The target is a bacterial 4Fe-4S ferredoxin-type domain-containing protein, or possibly one domain of it. The site in question is made mostly of helices and loops, and it mixes hydrophobic side chains with polar and charged ones.

Target sequence: MAHVDENNPKILIDLDKCTGCLNCQLICSFTYNEVFNPDLAKIRIIRTEDDGKAARFDEDCLQCSICADYCVYGALTRVEAP

The binder is an antibody Fv with this starting sequence: VH: QVQLVQSGAEVKKPGSSVKVSCKASGGSISDTATSWVRQAPGQGLEWMGWIHLKYDVENYAQKFQGRVIITADESSNTAYMELNSLKSEDTAVYYCAKEPPNPLEPYSLGLGRGFAIWGQGTMVTVSS VL: DIVLTQTPLSLPVSLGDQASISCRSSQSLVHSSGKTYLHWYLQKPGQSPKLLIYKVSNRASGVPDRFSGSGSGTDFTLKISRVEAEDLGVYFCSQLDQTLRITFGAGTKLELK

Modelled complex:
Amino acid sequence: MAHVDENNPKILIDLDKCTGCLNCQLICSFTYNEVFNPDLAKIRIIRTEDDGKAARFDEDCLQCSICADYCVYGALTRVEAP
Amino acid sequence: QVQLVQSGAEVKKPGSSVKVSCKASGGSISDTATSWVRQAPGQGLEWMGWIHLKYDVENYAQKFQGRVIITADESSNTAYMELNSLKSEDTAVYYCAKEPPNPLEPYSLGLGRGFAIWGQGTMVTVSS
Amino acid sequence: DIVLTQTPLSLPVSLGDQASISCRSSQSLVHSSGKTYLHWYLQKPGQSPKLLIYKVSNRASGVPDRFSGSGSGTDFTLKISRVEAEDLGVYFCSQLDQTLRITFGAGTKLELK
Repeated sequence: MAHVDENNPKILIDLDKCTGCLNCQLICSFTYNEVFNPDLAKIRIIRTEDDGKAARFDEDCLQCSICADYCVYGALTRVEAP
Repeated sequence: QVQLVQSGAEVKKPGSSVKVSCKASGGSISDTATSWVRQAPGQGLEWMGWIHLKYDVENYAQKFQGRVIITADESSNTAYMELNSLKSEDTAVYYCAKEPPNPLEPYSLGLGRGFAIWGQGTMVTVSS
Repeated sequence: DIVLTQTPLSLPVSLGDQASISCRSSQSLVHSSGKTYLHWYLQKPGQSPKLLIYKVSNRASGVPDRFSGSGSGTDFTLKISRVEAEDLGVYFCSQLDQTLRITFGAGTKLELK
């Protein structure tokens, strides 16, 4: 099911489409920190039991949309304006 | 190569608003963040906020949160700063400033190398 | 908010002197990435500020090598090895914090004795 995280309501999350490639974390880290370190990203893709995934945004996320722009599988997309 | 040209000086009454423009040439307004920095007469520099148009994100100094609105328009290649509820203490020169785009770091917001590109400044005078 | 304290506020010099300007921050400027975003600007009368040094010690394009920056943590220094007339003006340090907000020091005026 697609859903929205309260810490970045601009991004629609559909984890069924997520491959776990972590491009979103790498680009987010570079945008904020000028380094490719997924541990410094404001979005985290977490592997759960049974090959599940979870996605969370840190509360200090500035709510940009770069993570969706670099998700080629459609797991992260921009929420359309009403 | 990127140049920033700002709108002309303004004289305003207390309680009114001002909107200063900053037009880029030789590059896109959206390539890096555009900051607004002001300087009261005889005083130092005070950062107000930035906008990154491509990433649709803004950030403001706490002091100006709620009074300043920073926008940009890609079609006119122009950034704007609007300051509301003006007081005499808001009399200052207002600058727009940018880091030049770095082709080796195309994903960066453009905040980490300091402001190499400055507009000429816009004097805003707030008086009765 | 991170406060940058510059000393001295005024630095009288003769041409040819070595000059040294201090910038001290209220907290460490070392980011979680290990980078330090401490920059130096010169503003001459009637002009926009000009970037001199970025990330502590890197000279901006076109800046003469008589300018050097150093420091770490909370203490930073800008040095001018031989002051020239074009170097007179007000020097500002600035920083970019972890939340991507910027503050400036109050400035140091480099002026002739």

Heavy-chain residues carry the prefix H:, light-chain residues L:, and target residues no prefix. Numbering runs sequentially along each chain and follows no antibody scheme. Every structure and outcome here is computed, and nothing is measured in a lab.

In the starting model, CDR-H2 lies against L62, C64 and I66, while H:Y107 of CDR-H3 nestles among I27, F30, F36 and Y70. The light chain gathers around E34 and also reaches Y32 and L62. Each candidate makes one substitution in the running best, which at first is this starting design.

Q: Is H:V57->W, in CDR-H2, tolerated without loss of predicted affinity?

A: Yes, and predicted affinity even improves. Valine touches L62 and C64; tryptophan keeps both and extends to T31, Y32 and I66. Nearby, H:Y55 gains packing and a hydrogen bond with Y70, and L:K35 bonds to the backbone of E34. In exchange, H:W50 leaves L62, and H:D56 loses its salt bridge and backbone hydrogen bond to K10. The broad indole probably covers this hydrophobic patch better, and the candidate becomes the running best.

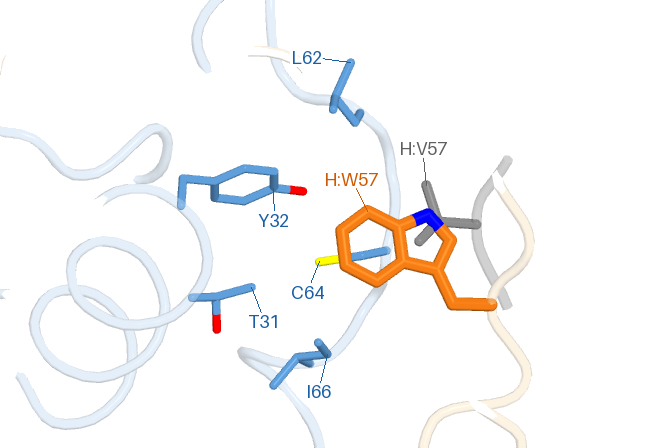
H:V57->W is shown with the old side chain in gray, the new one in orange, and target residues T31, Y32, L62, C64 and I66 in blue. In every panel, a dashed line is a polar contact in that particular model; only those that persist from model to model count as bonds in the text.

Q: Does H:E105->Y, in CDR-H3, cost us anything in predicted binding?

A: Yes, a great deal, so the glutamate stays. It sits near the like-charged E34, and removing its charge might seem helpful. However, the tyrosine variant cannot be placed reliably on the target, so contacts do not explain the loss.

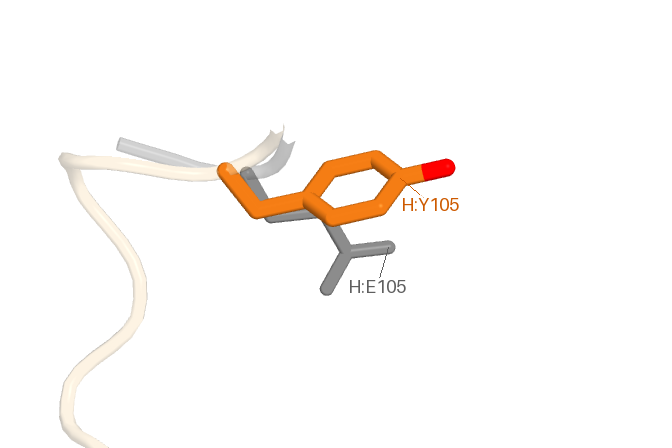
H:E105->Y is laid onto the earlier design's pose, with no target residue close enough to draw.

Q: Rank H:Y55->S, in CDR-H2, against the running best: which is expected to bind more strongly?

A: The running best, by a wide margin. Its tyrosine rests against I66 and Y70, hydrogen-bonds to Y70 and makes a backbone hydrogen bond to R78. The serine variant has no trustworthy pose, but so short a side chain presumably cannot replace the ring's packing.

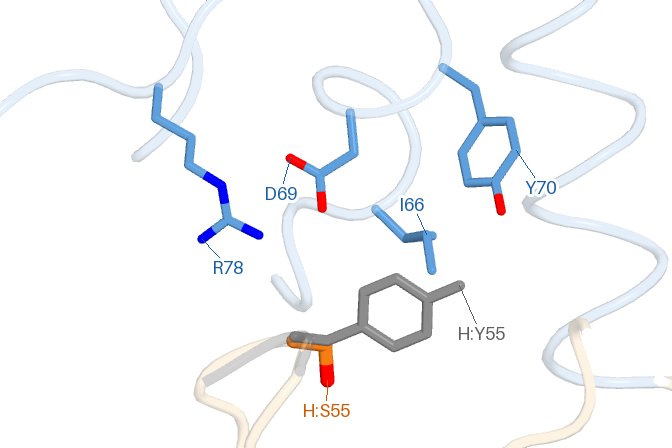
H:Y55->S is shown with I66, D69, Y70 and R78.

Q: If we make H:Y55->V, do we lose predicted affinity?

A: Yes, it falls sharply, and the tyrosine stays. Valine is hydrophobic but lacks the ring and hydroxyl that tyrosine offers to I66 and Y70. This explanation is an inference, since the variant's placement is uncertain.

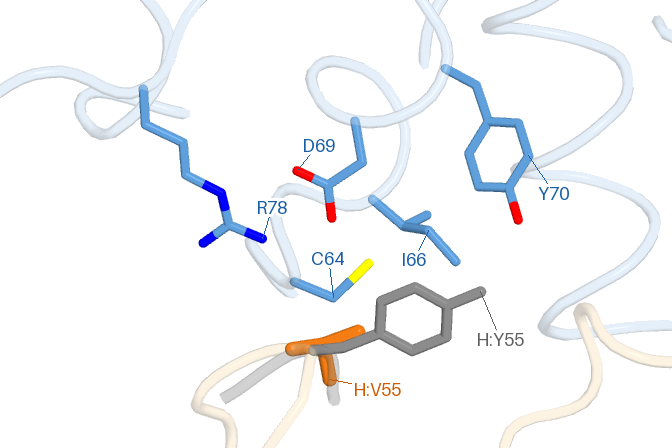
H:Y55->V is shown with C64, I66, D69, Y70 and R78.

Q: Does L:S33->A, in CDR-L1, compromise recognition of the target?

A: No, modelled recognition improves, and the alanine is carried forward. In the running best, serine touches N33; alanine touches both N33 and V35. A small nonpolar group may suit the neighbourhood of V35 better than a hydroxyl does.

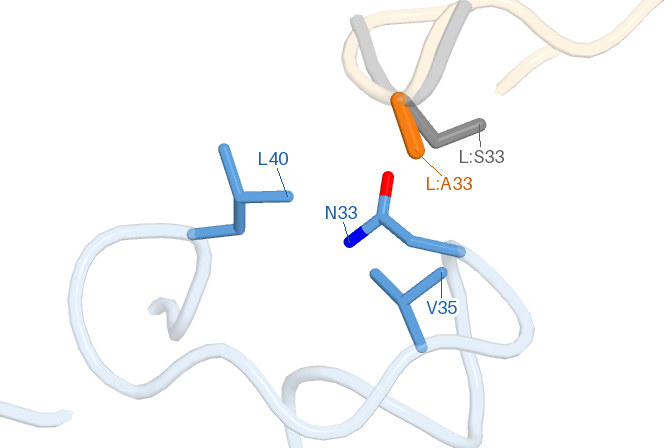
L:S33->A is shown with N33, V35 and L40.

Q: Is L:L100->F, in CDR-L3, tolerated without loss of affinity?

A: Yes, predicted affinity even rises, making this the running best. Leucine here contacts only Y32, whereas phenylalanine spans T31, Y32 and L62. Meanwhile H:W57 gives up T31 and Y32, and L:A33 loses V35. The flat ring seems to take over part of the surface that the tryptophan covered.

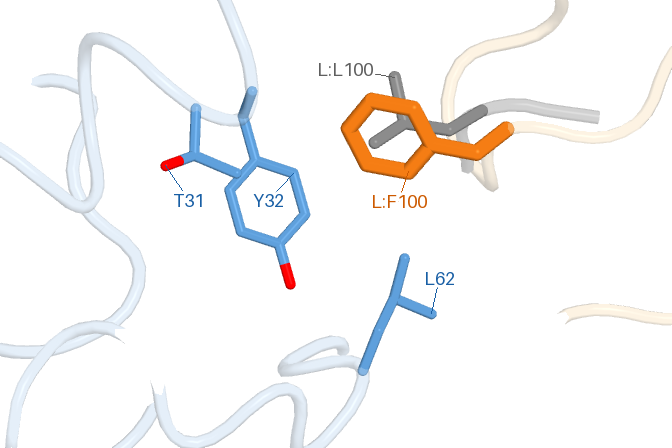
L:L100->F is shown with T31, Y32 and L62.

Q: Does L:A33->K cost us anything in binding to the target?

A: Yes, predicted binding weakens, so the alanine remains. Lysine trades the contact with N33 for one with L40. A long, charged chain that finds no salt bridge probably fits here less well than a compact methyl group.

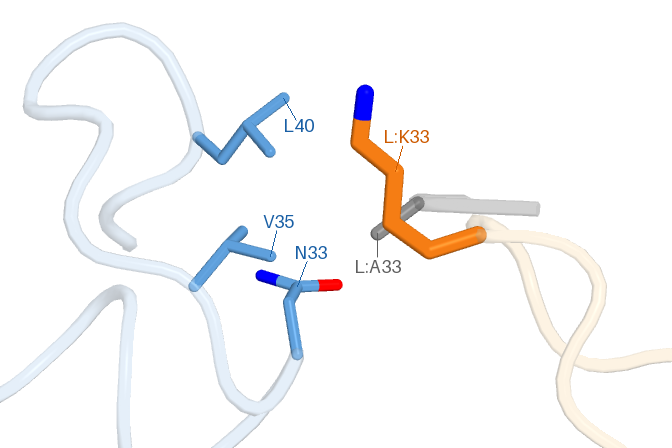
L:A33->K is shown with N33, V35 and L40.

Q: Rank H:Y55->N against the running best: which binds more strongly in the model?

A: The running best does, and it is kept. Asparagine preserves the I66 contact and the backbone bond to R78 but loses both the packing and the hydrogen bond with Y70. That points to Y70 as part of the tyrosine's value.

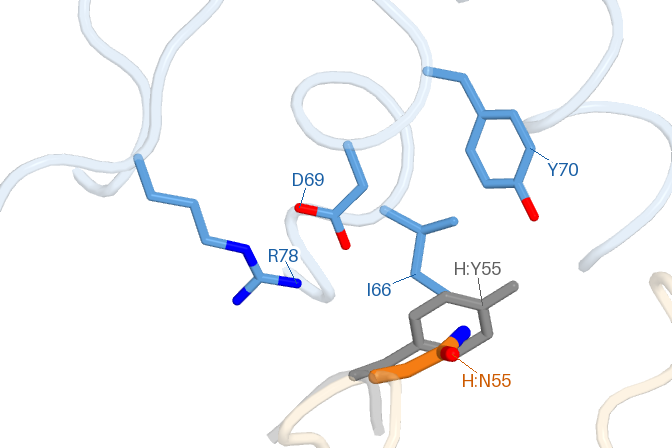
H:Y55->N is shown with I66, D69, Y70 and R78.

Q: If we make H:Y55->I, do we lose affinity?

A: Yes, computed affinity drops steeply, and the candidate is set aside. No dependable pose shows what becomes of the contacts with I66, Y70 and R78. As with valine, a branched aliphatic chain seems a poor substitute for the phenol ring.

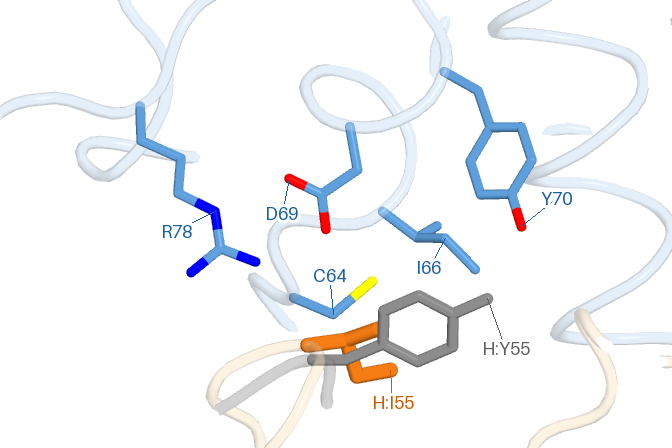
H:Y55->I is shown with C64, I66, D69, Y70 and R78.

Q: Does H:G112->H, in CDR-H3, compromise recognition of the target?

A: No, recognition is predicted to improve, and the histidine joins the running best. Glycine only grazes E34, while histidine lies against it and hydrogen-bonds to the backbone of Y32. L:K35 also gains a salt bridge with E34, although packing is lost between L:Y37 and E34 and between L:F100 and T31. The imidazole plausibly fills unused space while satisfying a backbone polar group.

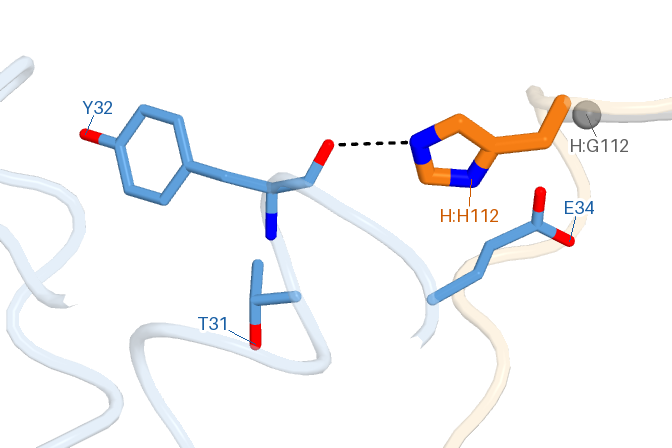
H:G112->H is shown with T31, Y32 and E34.

Q: Is H:W57->Y tolerated without loss of affinity?

A: No, much of the predicted affinity is lost, so the tryptophan stays. Tyrosine holds L62 and C64 but misses I66. H:Y55 also loses its interactions with Y70 and R78, while H:E105 picks up F30. The larger indole may help seat the whole loop in a way that this single ring does not.

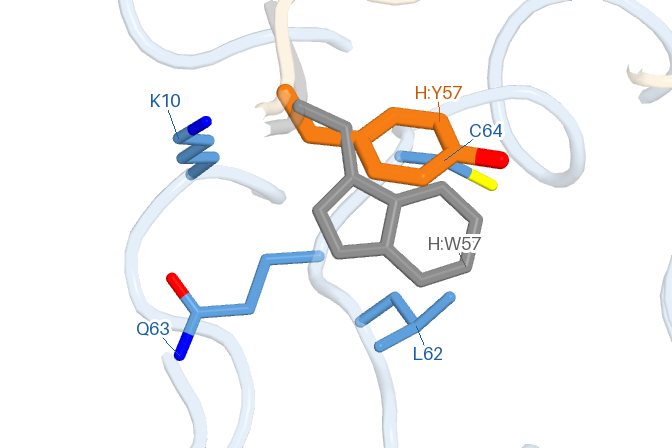
H:W57->Y is shown with K10, L62, Q63 and C64, the old binder laid onto the new pose.

Q: Does H:Y55->E cost us anything in binding?

A: Yes, modelled binding is weaker, and the running best stands. Glutamate keeps I66 and the backbone bond to R78, and even adds a salt bridge with R78. But it abandons Y70 and brings a negative charge close to D69, which together probably outweigh the new ion pair.

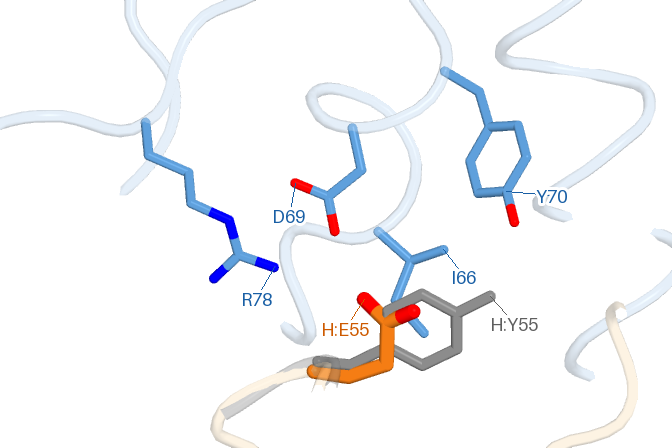
H:Y55->E is shown with I66, D69, Y70 and R78.

Q: Rank H:S108->I, in CDR-H3, against the running best: which is expected to bind more strongly?

A: Neither; they look about equivalent, and the serine is retained. Serine just brushes F30, whereas isoleucine meets I27, F30, T31 and I66. H:P106 also gains F30, and H:E105 is no longer close to E34. Yet H:W57 loses I66 and H:Y107 loses I27, so the isoleucine may largely be taking surface that its neighbours already covered.

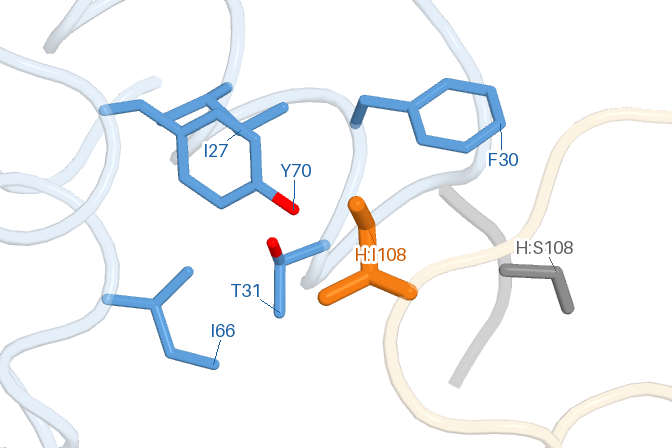
H:S108->I is shown with I27, F30, T31, I66 and Y70.

Q: If we make H:W57->V, restoring the starting residue, do we lose affinity?

A: Yes, predicted affinity falls, and the tryptophan is kept. Valine retains L62 and C64 but not I66, and H:Y55 again parts from Y70 and R78. Backbone hydrogen bonds from H:D56 to K10 and from H:Y107 to T31 return, as does the contact of H:E105 with F30, apparently without making up the difference. The contacts do not make clear why valine suffers less than tyrosine.

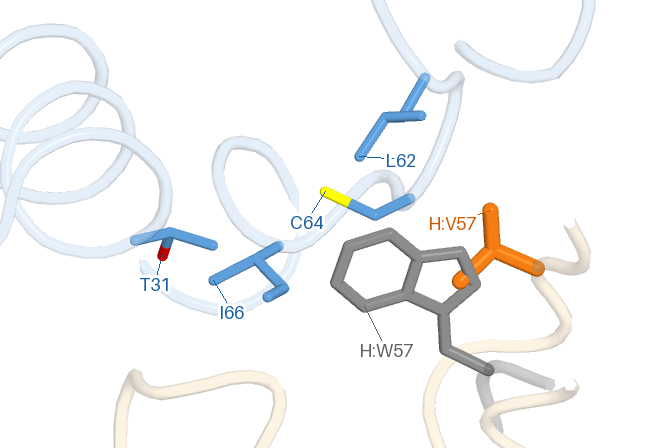
H:W57->V is shown with T31, L62, C64 and I66.

Q: Does L:T99->L, in CDR-L3, compromise recognition of the target?

A: No, predicted recognition is essentially unaffected, and the threonine stays. Threonine sits against L62, which the larger leucine hardly reaches. Extra hydrophobic bulk presumably adds little unless it lies against the target.

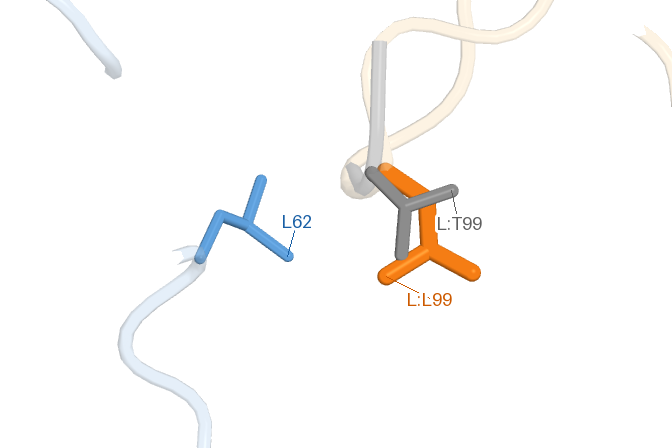
L:T99->L is shown with L62.

Q: Is H:Y55->R tolerated without loss of affinity?

A: No, the predicted loss is large, and the candidate is dropped. Arginine keeps only I66, losing Y70 and the backbone bond to R78, though L:Y37 gains a hydrogen bond to the backbone of N33. A flexible cation seems unable to stand in for the ring, and it may also be unwelcome near R78.

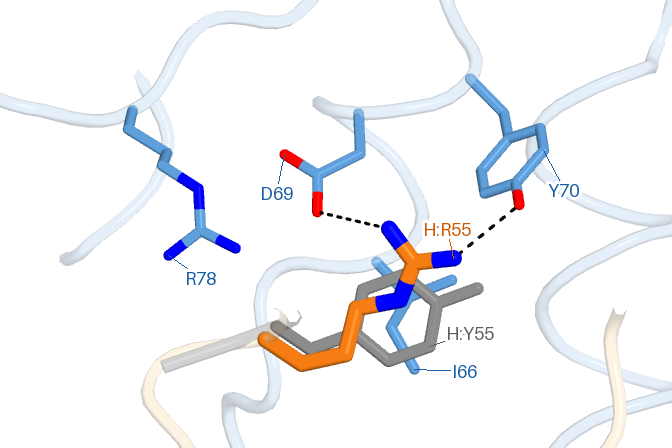
H:Y55->R is shown with I66, D69, Y70 and R78.

Q: Does H:D56->T, in CDR-H2, cost us anything in binding?

A: No, predicted binding holds about level, and with no gain the aspartate remains. Both residues make only glancing contact with R78, which suggests that this side chain contributes little in the present pose.

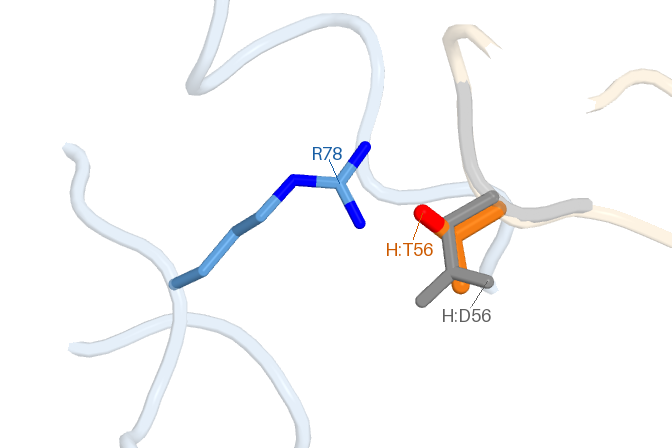
H:D56->T is shown with R78.

The overall best design carries H:V57->W, H:G112->H, L:S33->A and L:L100->F. It is predicted to bind far better than the start, and its interface is modelled with confidence.

Final sequence: VH: QVQLVQSGAEVKKPGSSVKVSCKASGGSISDTATSWVRQAPGQGLEWMGWIHLKYDWENYAQKFQGRVIITADESSNTAYMELNSLKSEDTAVYYCAKEPPNPLEPYSLGLHRGFAIWGQGTMVTVSS VL: DIVLTQTPLSLPVSLGDQASISCRSSQSLVHSAGKTYLHWYLQKPGQSPKLLIYKVSNRASGVPDRFSGSGSGTDFTLKISRVEAEDLGVYFCSQLDQTFRITFGAGTKLELK

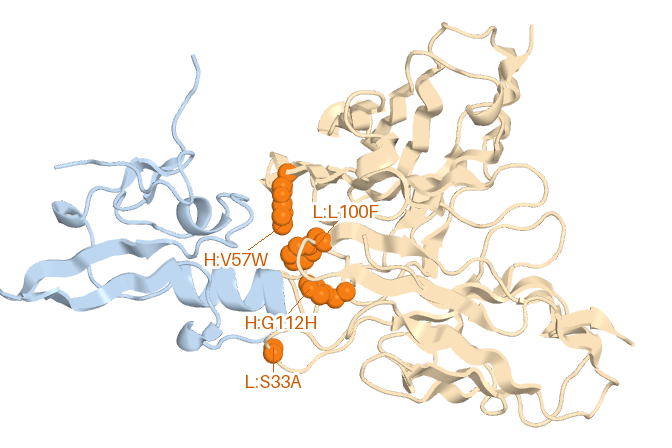
The whole final complex is shown with the target in pale blue, the binder in pale orange, and the side chains that differ from the start as orange spheres.

For this target, the predictions favor aromatic side chains spread over the hydrophobic surface. Tryptophan at H:57 covers L62, C64 and I66, and appears to help the tyrosine at H:55 stay against Y70 and hydrogen-bond to it. Phenylalanine at L:100 covers Y32 and L62. H:Y107 lies among I27, F30, F36 and Y70, although no substitution tests it.

Along the stretch from Y32 to E34, the predictions favor histidine at H:112 to bond with the target's backbone and a small alanine at L:33 beside N33. In the final model, E34 is held by salt bridges from L:K35 and L:K55 and a hydrogen bond from L:Y37.

They argue against small polar, branched aliphatic or charged residues at H:55, valine or tyrosine at H:57, lysine at L:33 and tyrosine at H:105. Isoleucine at H:108, leucine at L:99 and threonine at H:56 are tolerated but bring no clear predicted gain.